Nanobody variants against bacterial ribosomal protein bS18

The binder covers a largely helical surface of bS18, a protein of the bacterial small ribosomal subunit. Aromatic and aliphatic side chains lie there among lysines and aspartates, and neighboring loops complete the site.

Target sequence: MARRRGKRRKVCYFTVNKIEKIDYKDVDLLKKFISERGKILPRRVTGTSAKYQRQLTKAIKRSRHVALLPYVKEQ

Starting nanobody (VHH) sequence: EVQLLESGGGLVQPGGSLRLSCAASGFISKYDQLSWVRQAPGKGPEWVSGILLRFGDTYYADSVKGRFTISRDNSKNTLYLQMNSLRAEDTAVYYCARGTGPELFSLDYFDYRGQGTLVTVSS

Modelled complex:
Amino acid sequence: MARRRGKRRKVCYFTVNKIEKIDYKDVDLLKKFISERGKILPRRVTGTSAKYQRQLTKAIKRSRHVALLPYVKEQ
Amino acid sequence: EVQLLESGGGLVQPGGSLRLSCAASGFISKYDQLSWVRQAPGKGPEWVSGILLRFGDTYYADSVKGRFTISRDNSKNTLYLQMNSLRAEDTAVYYCARGTGPELFSLDYFDYRGQGTLVTVSS
């Protein structure tokens, strides 16, 4: 549901932008869904559908594994 | 770094037209969004219109649908707002803003805006 702003509802970013597959190499896209501390943002916050959230999580973890995205920063 | 500079505001009579410009410098990702946000005297900010940069889809607040048209010149990195059939309630400072977050057209995710350009609609 909406996390703020009263009556505003959230929409799935991937649906609106017509993104069918989430590419682990697409760092500019993936980093929108990671907090400043490096945590993957939950669907409650972002409005991501359950289908895309699963793909997103896999893509972020894979991107980190191959060092395209950083893990959580200590500072 | 990204800089946004608004221009084109002024005094106009009800029913008139005005075109606002926002010159953007710096890198803006195709996954970002650009918006116009306005703030009337004594009120909080109100999202007016936005454009998704990947495919150019445009969106409007109900209060301006049919009267305002957002557009972008990709070659000049410039955002426009064509305002027609202006009303007194459109009086506000208009800001151009970049949205980088996962929530589309959310006031909380706009990271840059200029000093704004004043639009006054008065008889």

All structures and binding outcomes here are computed, and none is measured. Numbering is sequential along each chain and follows no antibody scheme. Each mutant is made from, and compared with, the best design so far, called the incumbent.

Per the prediction, Asp108→Glu appears to be neutral. In the binder's CDR3, Asp108 forms a salt bridge with target Arg5, while the longer glutamate finds no lasting partner. That bridge seems to contribute little, and the starting design remains the incumbent.

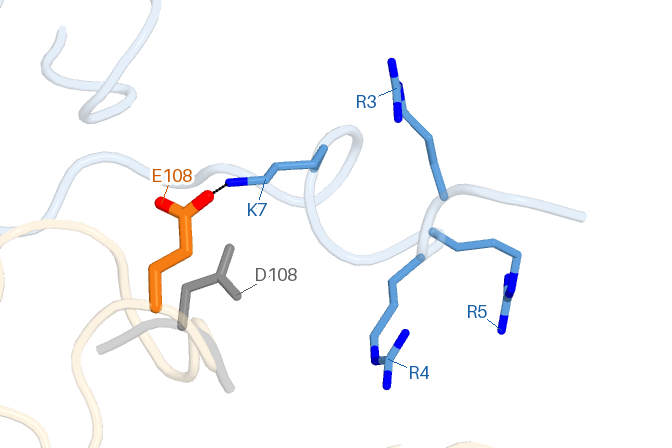
Asp108→Glu, with the old side chain gray, the new one orange, and target Arg3, Arg4, Arg5 and Lys7 blue. Throughout, dashed lines are the polar contacts of just the one model drawn; only those that persist from model to model count as bonds in the text.

When Ser106→Asn is introduced, predicted binding holds steady. This CDR3 serine has no stable contact with the target. The mutant cannot be placed reliably, so what asparagine does is uncertain, and serine stays.

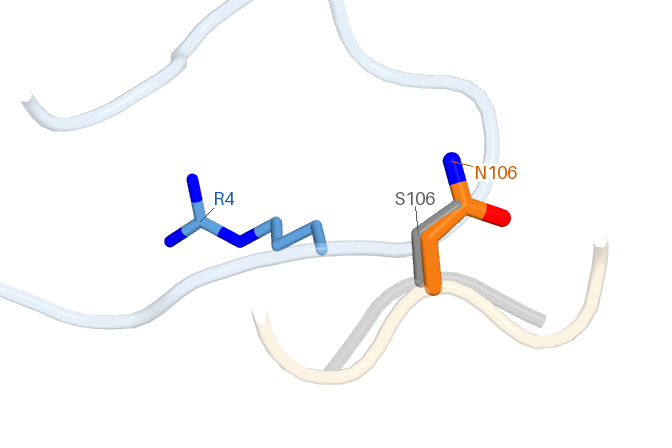
Ser106→Asn, with target Arg4.

If Arg54→Leu is tested, it should come out far ahead of the incumbent. In CDR2, arginine hydrogen-bonds to the backbone of target Asn17, whereas leucine rests against target Ile19. The gain plausibly comes from burying nonpolar surface, and perhaps from removing a positive charge near a basic target. Leu54 is carried forward.

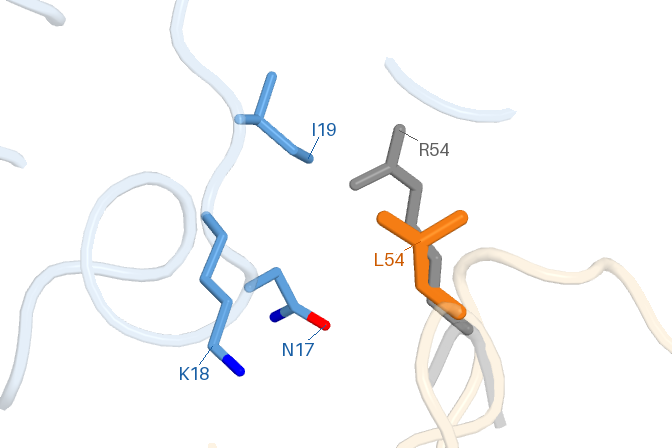
Arg54→Leu, with target Asn17, Lys18 and Ile19.

As modelled, Phe27→Met/Tyr59→Phe appears to leave binding unchanged. Neither side chain at CDR1 position 27 engages the target steadily. In CDR2, Tyr59 leans on target Val16, which phenylalanine only grazes. Neither substitution is kept.

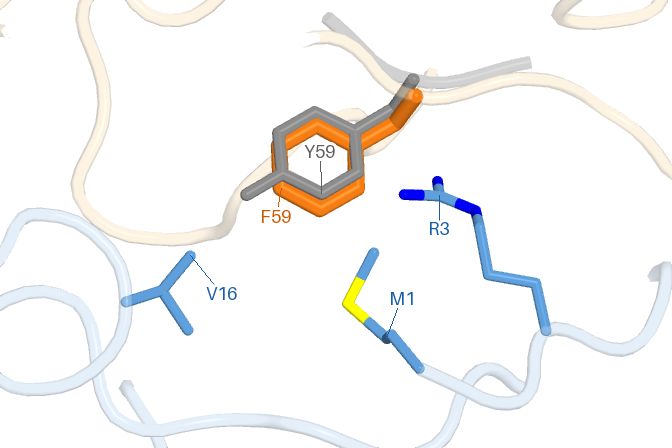
Tyr59→Phe, with target Met1, Arg3 and Val16.

When Ser29→Gly/Pro102→Ser enters the incumbent, predicted binding declines sharply. CDR1 loses the faint contact between Ser29 and target Asp28. In CDR3, serine still meets target Lys32, Phe33 and Thr46 as proline does, but the binder shifts. Both substitutions add backbone freedom and may loosen the loops, though their effects cannot be separated. The pair is dropped.

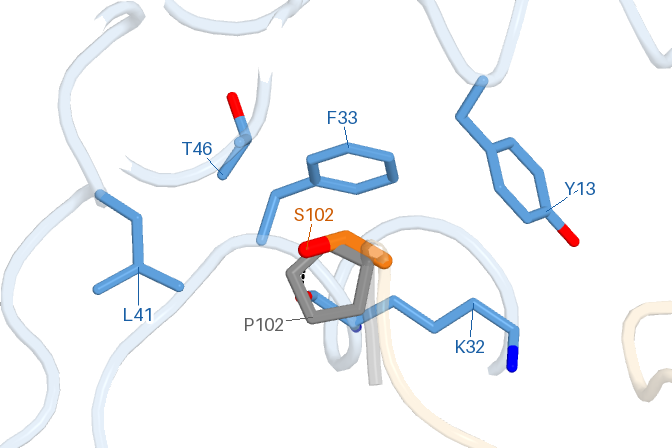
Pro102→Ser, with target Tyr13, Lys32, Phe33, Leu41 and Thr46.

Phe55→Ile/Asp108→Gln is expected to come out ahead of the incumbent. In CDR2, Phe55 lies against target Asn17 and Lys18. Isoleucine keeps only Asn17, which binder Leu54 now reaches too. Two salt bridges disappear, from binder Asp57 to target Lys18 and from binder Asp108 to its current partner, target Lys7. These contacts do not readily explain the gain, and neither substitution can be credited alone. Both are carried forward.

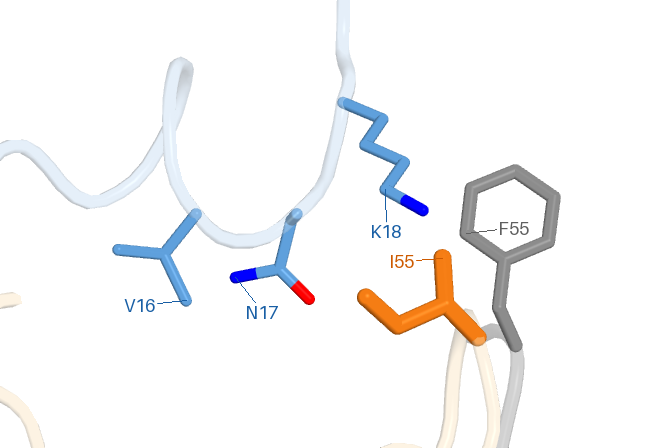
Phe55→Ile, with target Val16, Asn17 and Lys18.

Per the calculation, Asp32→Lys/Gly101→Ile appears to compromise binding severely. The binder's Asp32, in CDR1, forms a salt bridge with the target's Lys32, which Gly101 of CDR3 also brushes. The mutant has no dependable bound arrangement. Charge repulsion is a likely cause, although crowding by isoleucine may contribute. The incumbent stands.

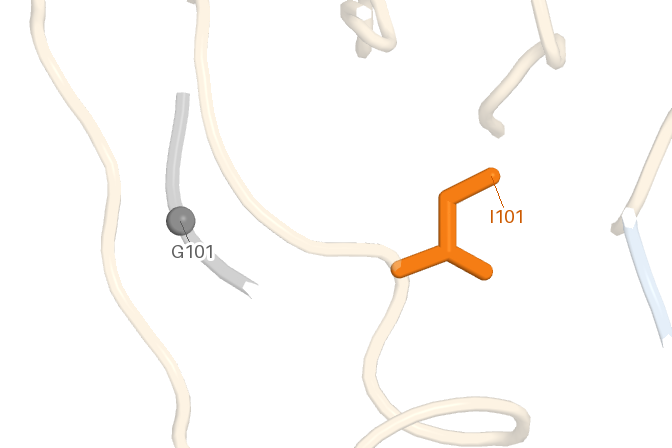
Gly101→Ile, overlaid on the earlier design's pose, with no target residue near enough to draw.

With Tyr31→Trp/Leu104→Phe, computed binding holds steady. In CDR1, tryptophan preserves the backbone hydrogen bonds to target Tyr13 and Lys32, loses the hydrogen bond to target Asp26, and extends its packing to target Ile19 and Lys32. In CDR3, phenylalanine gives up leucine's contacts with target Val11, Tyr13 and Val16, while CDR2 gains contacts with target Val16 and Lys18. Gains and losses may cancel, and the pair is not kept.

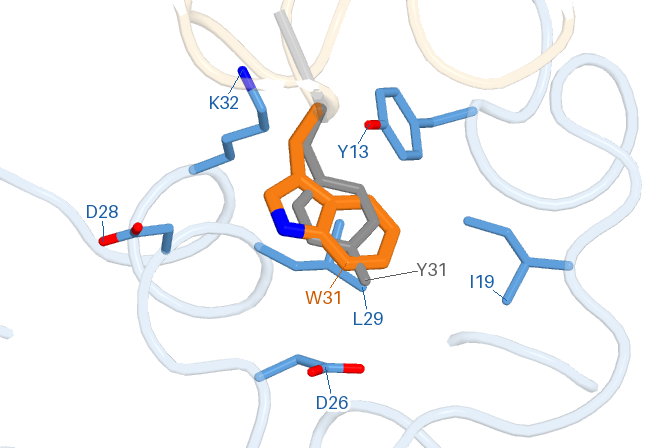
Tyr31→Trp, with target Tyr13, Ile19, Asp26, Asp28, Leu29 and Lys32.

If Gly101→Gln is tested, it should come out level with the incumbent. The binder moves, but glutamine, like glycine, only skims target Lys32. Room for a side chain here points toward the charge reversal as the trouble in Asp32→Lys/Gly101→Ile, without clearing the branched isoleucine. Glycine stays.

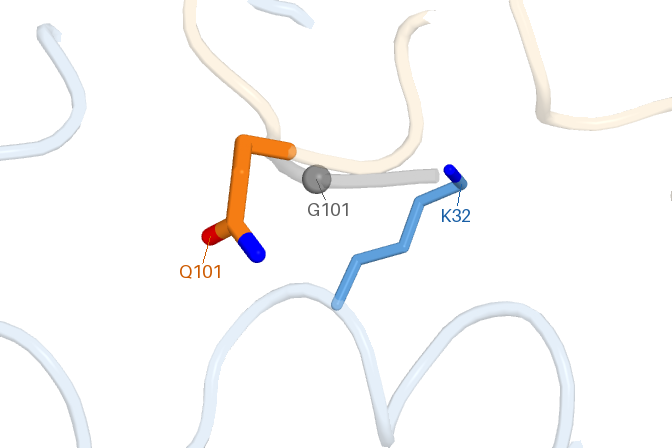
Gly101→Gln, with target Lys32.

Per the prediction, Tyr31→Phe appears to boost binding. Removing the hydroxyl costs the hydrogen bond to target Asp26, yet the ring still sits against target Asp26, Asp28 and Leu29, and both backbone hydrogen bonds persist. The binder resettles so that its Ser29 touches and hydrogen-bonds to target Asp28, and its Leu52 meets target Val16. The plain ring may allow a better overall fit. Phe31 is carried forward.

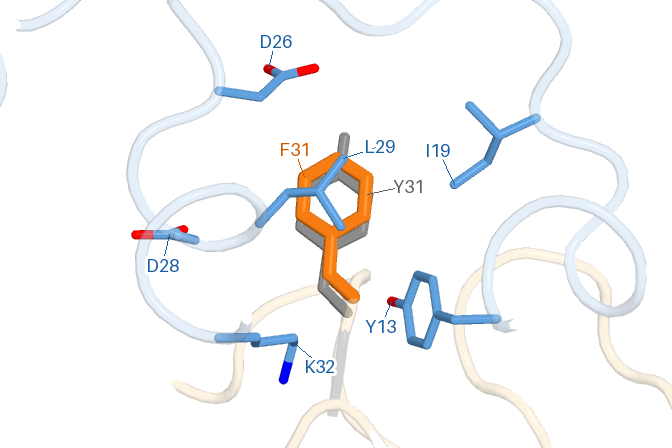
Tyr31→Phe, with target Tyr13, Ile19, Asp26, Asp28, Leu29 and Lys32.

When Glu103→Val is introduced, modelled binding is about the same. This CDR3 position loses its salt bridge with target Lys10, but valine still lies against that lysine and adds target Thr46. Packing may compensate for the lost charge pair. Glu103 stays.

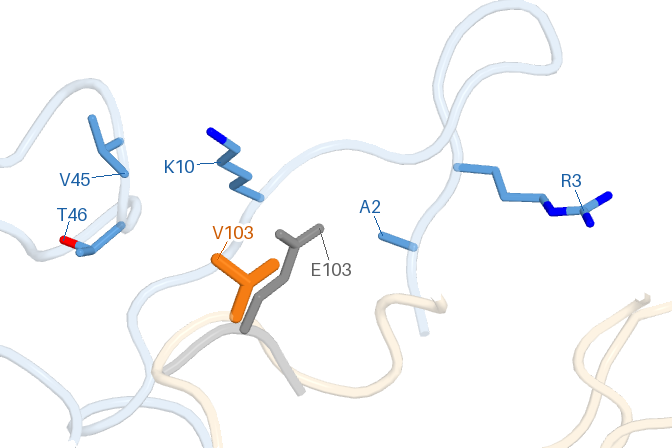
Glu103→Val, with target Ala2, Arg3, Lys10, Val45 and Thr46.

Phe27→Trp is expected to finish level with the incumbent. The larger CDR1 ring turns a glancing contact with target Asp28 into a fuller one, with no evident benefit, so Phe27 is retained.

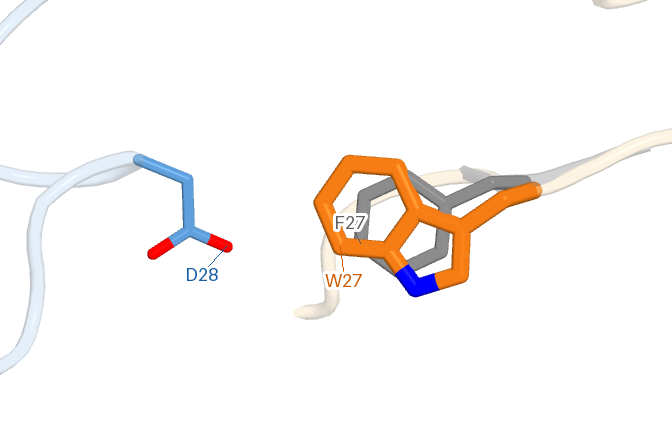
Phe27→Trp, with target Asp28.

As computed, Phe31→Leu appears to compromise binding. Leucine holds on to target Tyr13, Asp28 and Leu29, but loses the packing against target Asp26 and the backbone hydrogen bond to target Lys32. The binder shifts, and its Ser29 leaves target Asp28, although its Leu104 gains target Val11. A flat ring seems to seat CDR1 better than a smaller, branched side chain. Phe31 stays.

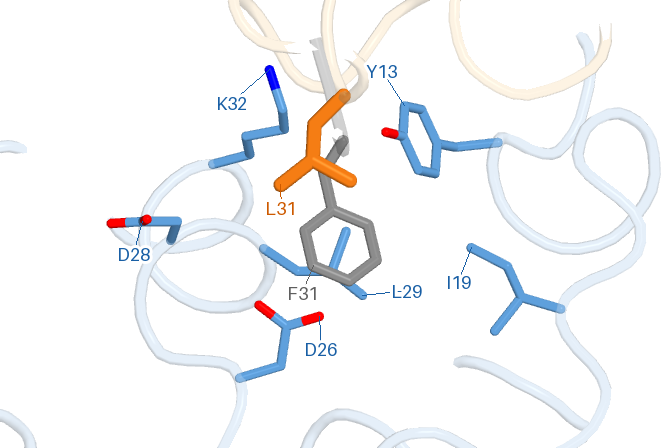
Phe31→Leu, with target Tyr13, Ile19, Asp26, Asp28, Leu29 and Lys32.

When Phe31→Pro is introduced, predicted binding falls steeply. No reliable complex emerges, so the cause is inferred: proline removes the aromatic ring and constrains a backbone that otherwise hydrogen-bonds to target Tyr13 and Lys32. The mutant is set aside.

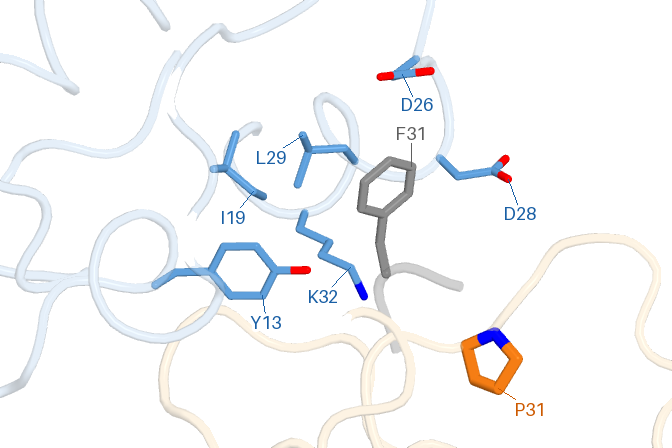
Phe31→Pro, overlaid on the earlier design's pose, with target Tyr13, Ile19, Asp26, Asp28, Leu29 and Lys32.

If Phe105→Glu is tested, it should come out behind the incumbent. In CDR3, Phe105 hardly reaches target Arg3, whereas glutamate forms a salt bridge with target Arg8. The binder moves, however, and its Leu54, Glu103 and Leu104 lose their packing against target Asn17, Lys10 and Tyr13, respectively. The new bridge and an added contact from Leu104 to target Val11 apparently do not repay those losses. Phe105 stays.

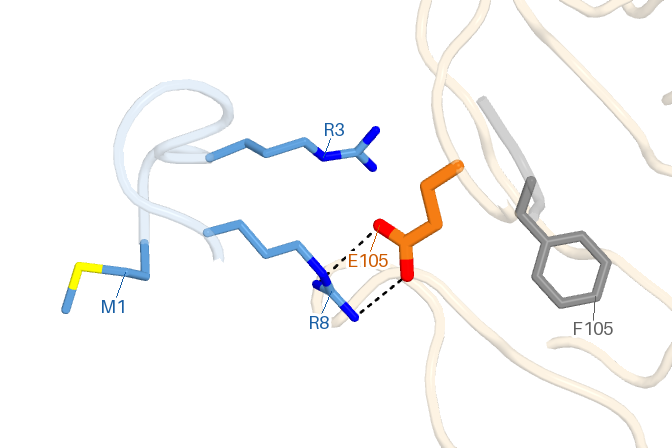
Phe105→Glu, with target Met1, Arg3 and Arg8.

Per the calculation, Phe31→Asp appears to weaken binding greatly. The mutant cannot be positioned with confidence. Aspartate presumably forfeits the ring's packing and brings a negative charge next to target Asp26 and Asp28. The incumbent is unchanged.

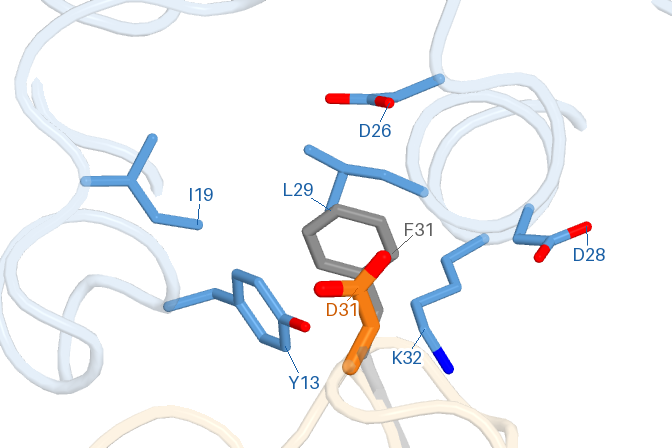
Phe31→Asp, overlaid on the earlier design's pose, with target Tyr13, Ile19, Asp26, Asp28, Leu29 and Lys32.

The best design of the series carries Tyr31→Phe/Arg54→Leu/Phe55→Ile/Asp108→Gln. It is predicted to bind far better than the start, with moderate confidence in the modelled interface.

Final sequence: EVQLLESGGGLVQPGGSLRLSCAASGFISKFDQLSWVRQAPGKGPEWVSGILLLIGDTYYADSVKGRFTISRDNSKNTLYLQMNSLRAEDTAVYYCARGTGPELFSLQYFDYRGQGTLVTVSS

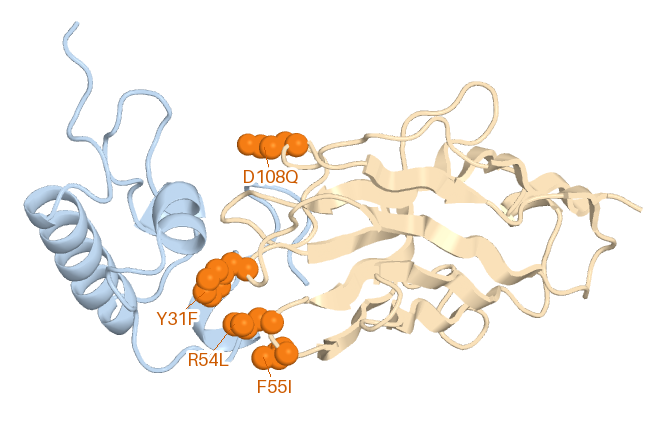
The whole final complex, with the target pale blue, the binder pale orange, and side chains that differ from the start as orange spheres.

Against this target, the predictions favor an aromatic ring at binder position 31, preferably phenylalanine, lying on target Asp26, Asp28 and Leu29 while its backbone bonds to target Tyr13 and Lys32. They also favor leucine over arginine at binder position 54, against target Ile19. Binder Ile55 and Gln108 are supported only as a pair.

The favored interface surrounds target Lys32 with the binder's acidic Asp32, the backbone of Thr100 and the ring of Pro102, which also covers target Phe33 and Thr46. Binder Ser29 offers a hydrogen bond to target Asp28, and the nonpolar Leu52 and Leu104 cover target Val16. Binder positions 27, 103 and 108 look more permissive.

The predictions disfavor leucine, and especially proline or aspartate, at binder position 31, along with the pairs Asp32→Lys/Gly101→Ile and Ser29→Gly/Pro102→Ser. Although the target is rich in positive charge, they also disfavor glutamate at binder position 105, where a new salt bridge comes with lost packing elsewhere.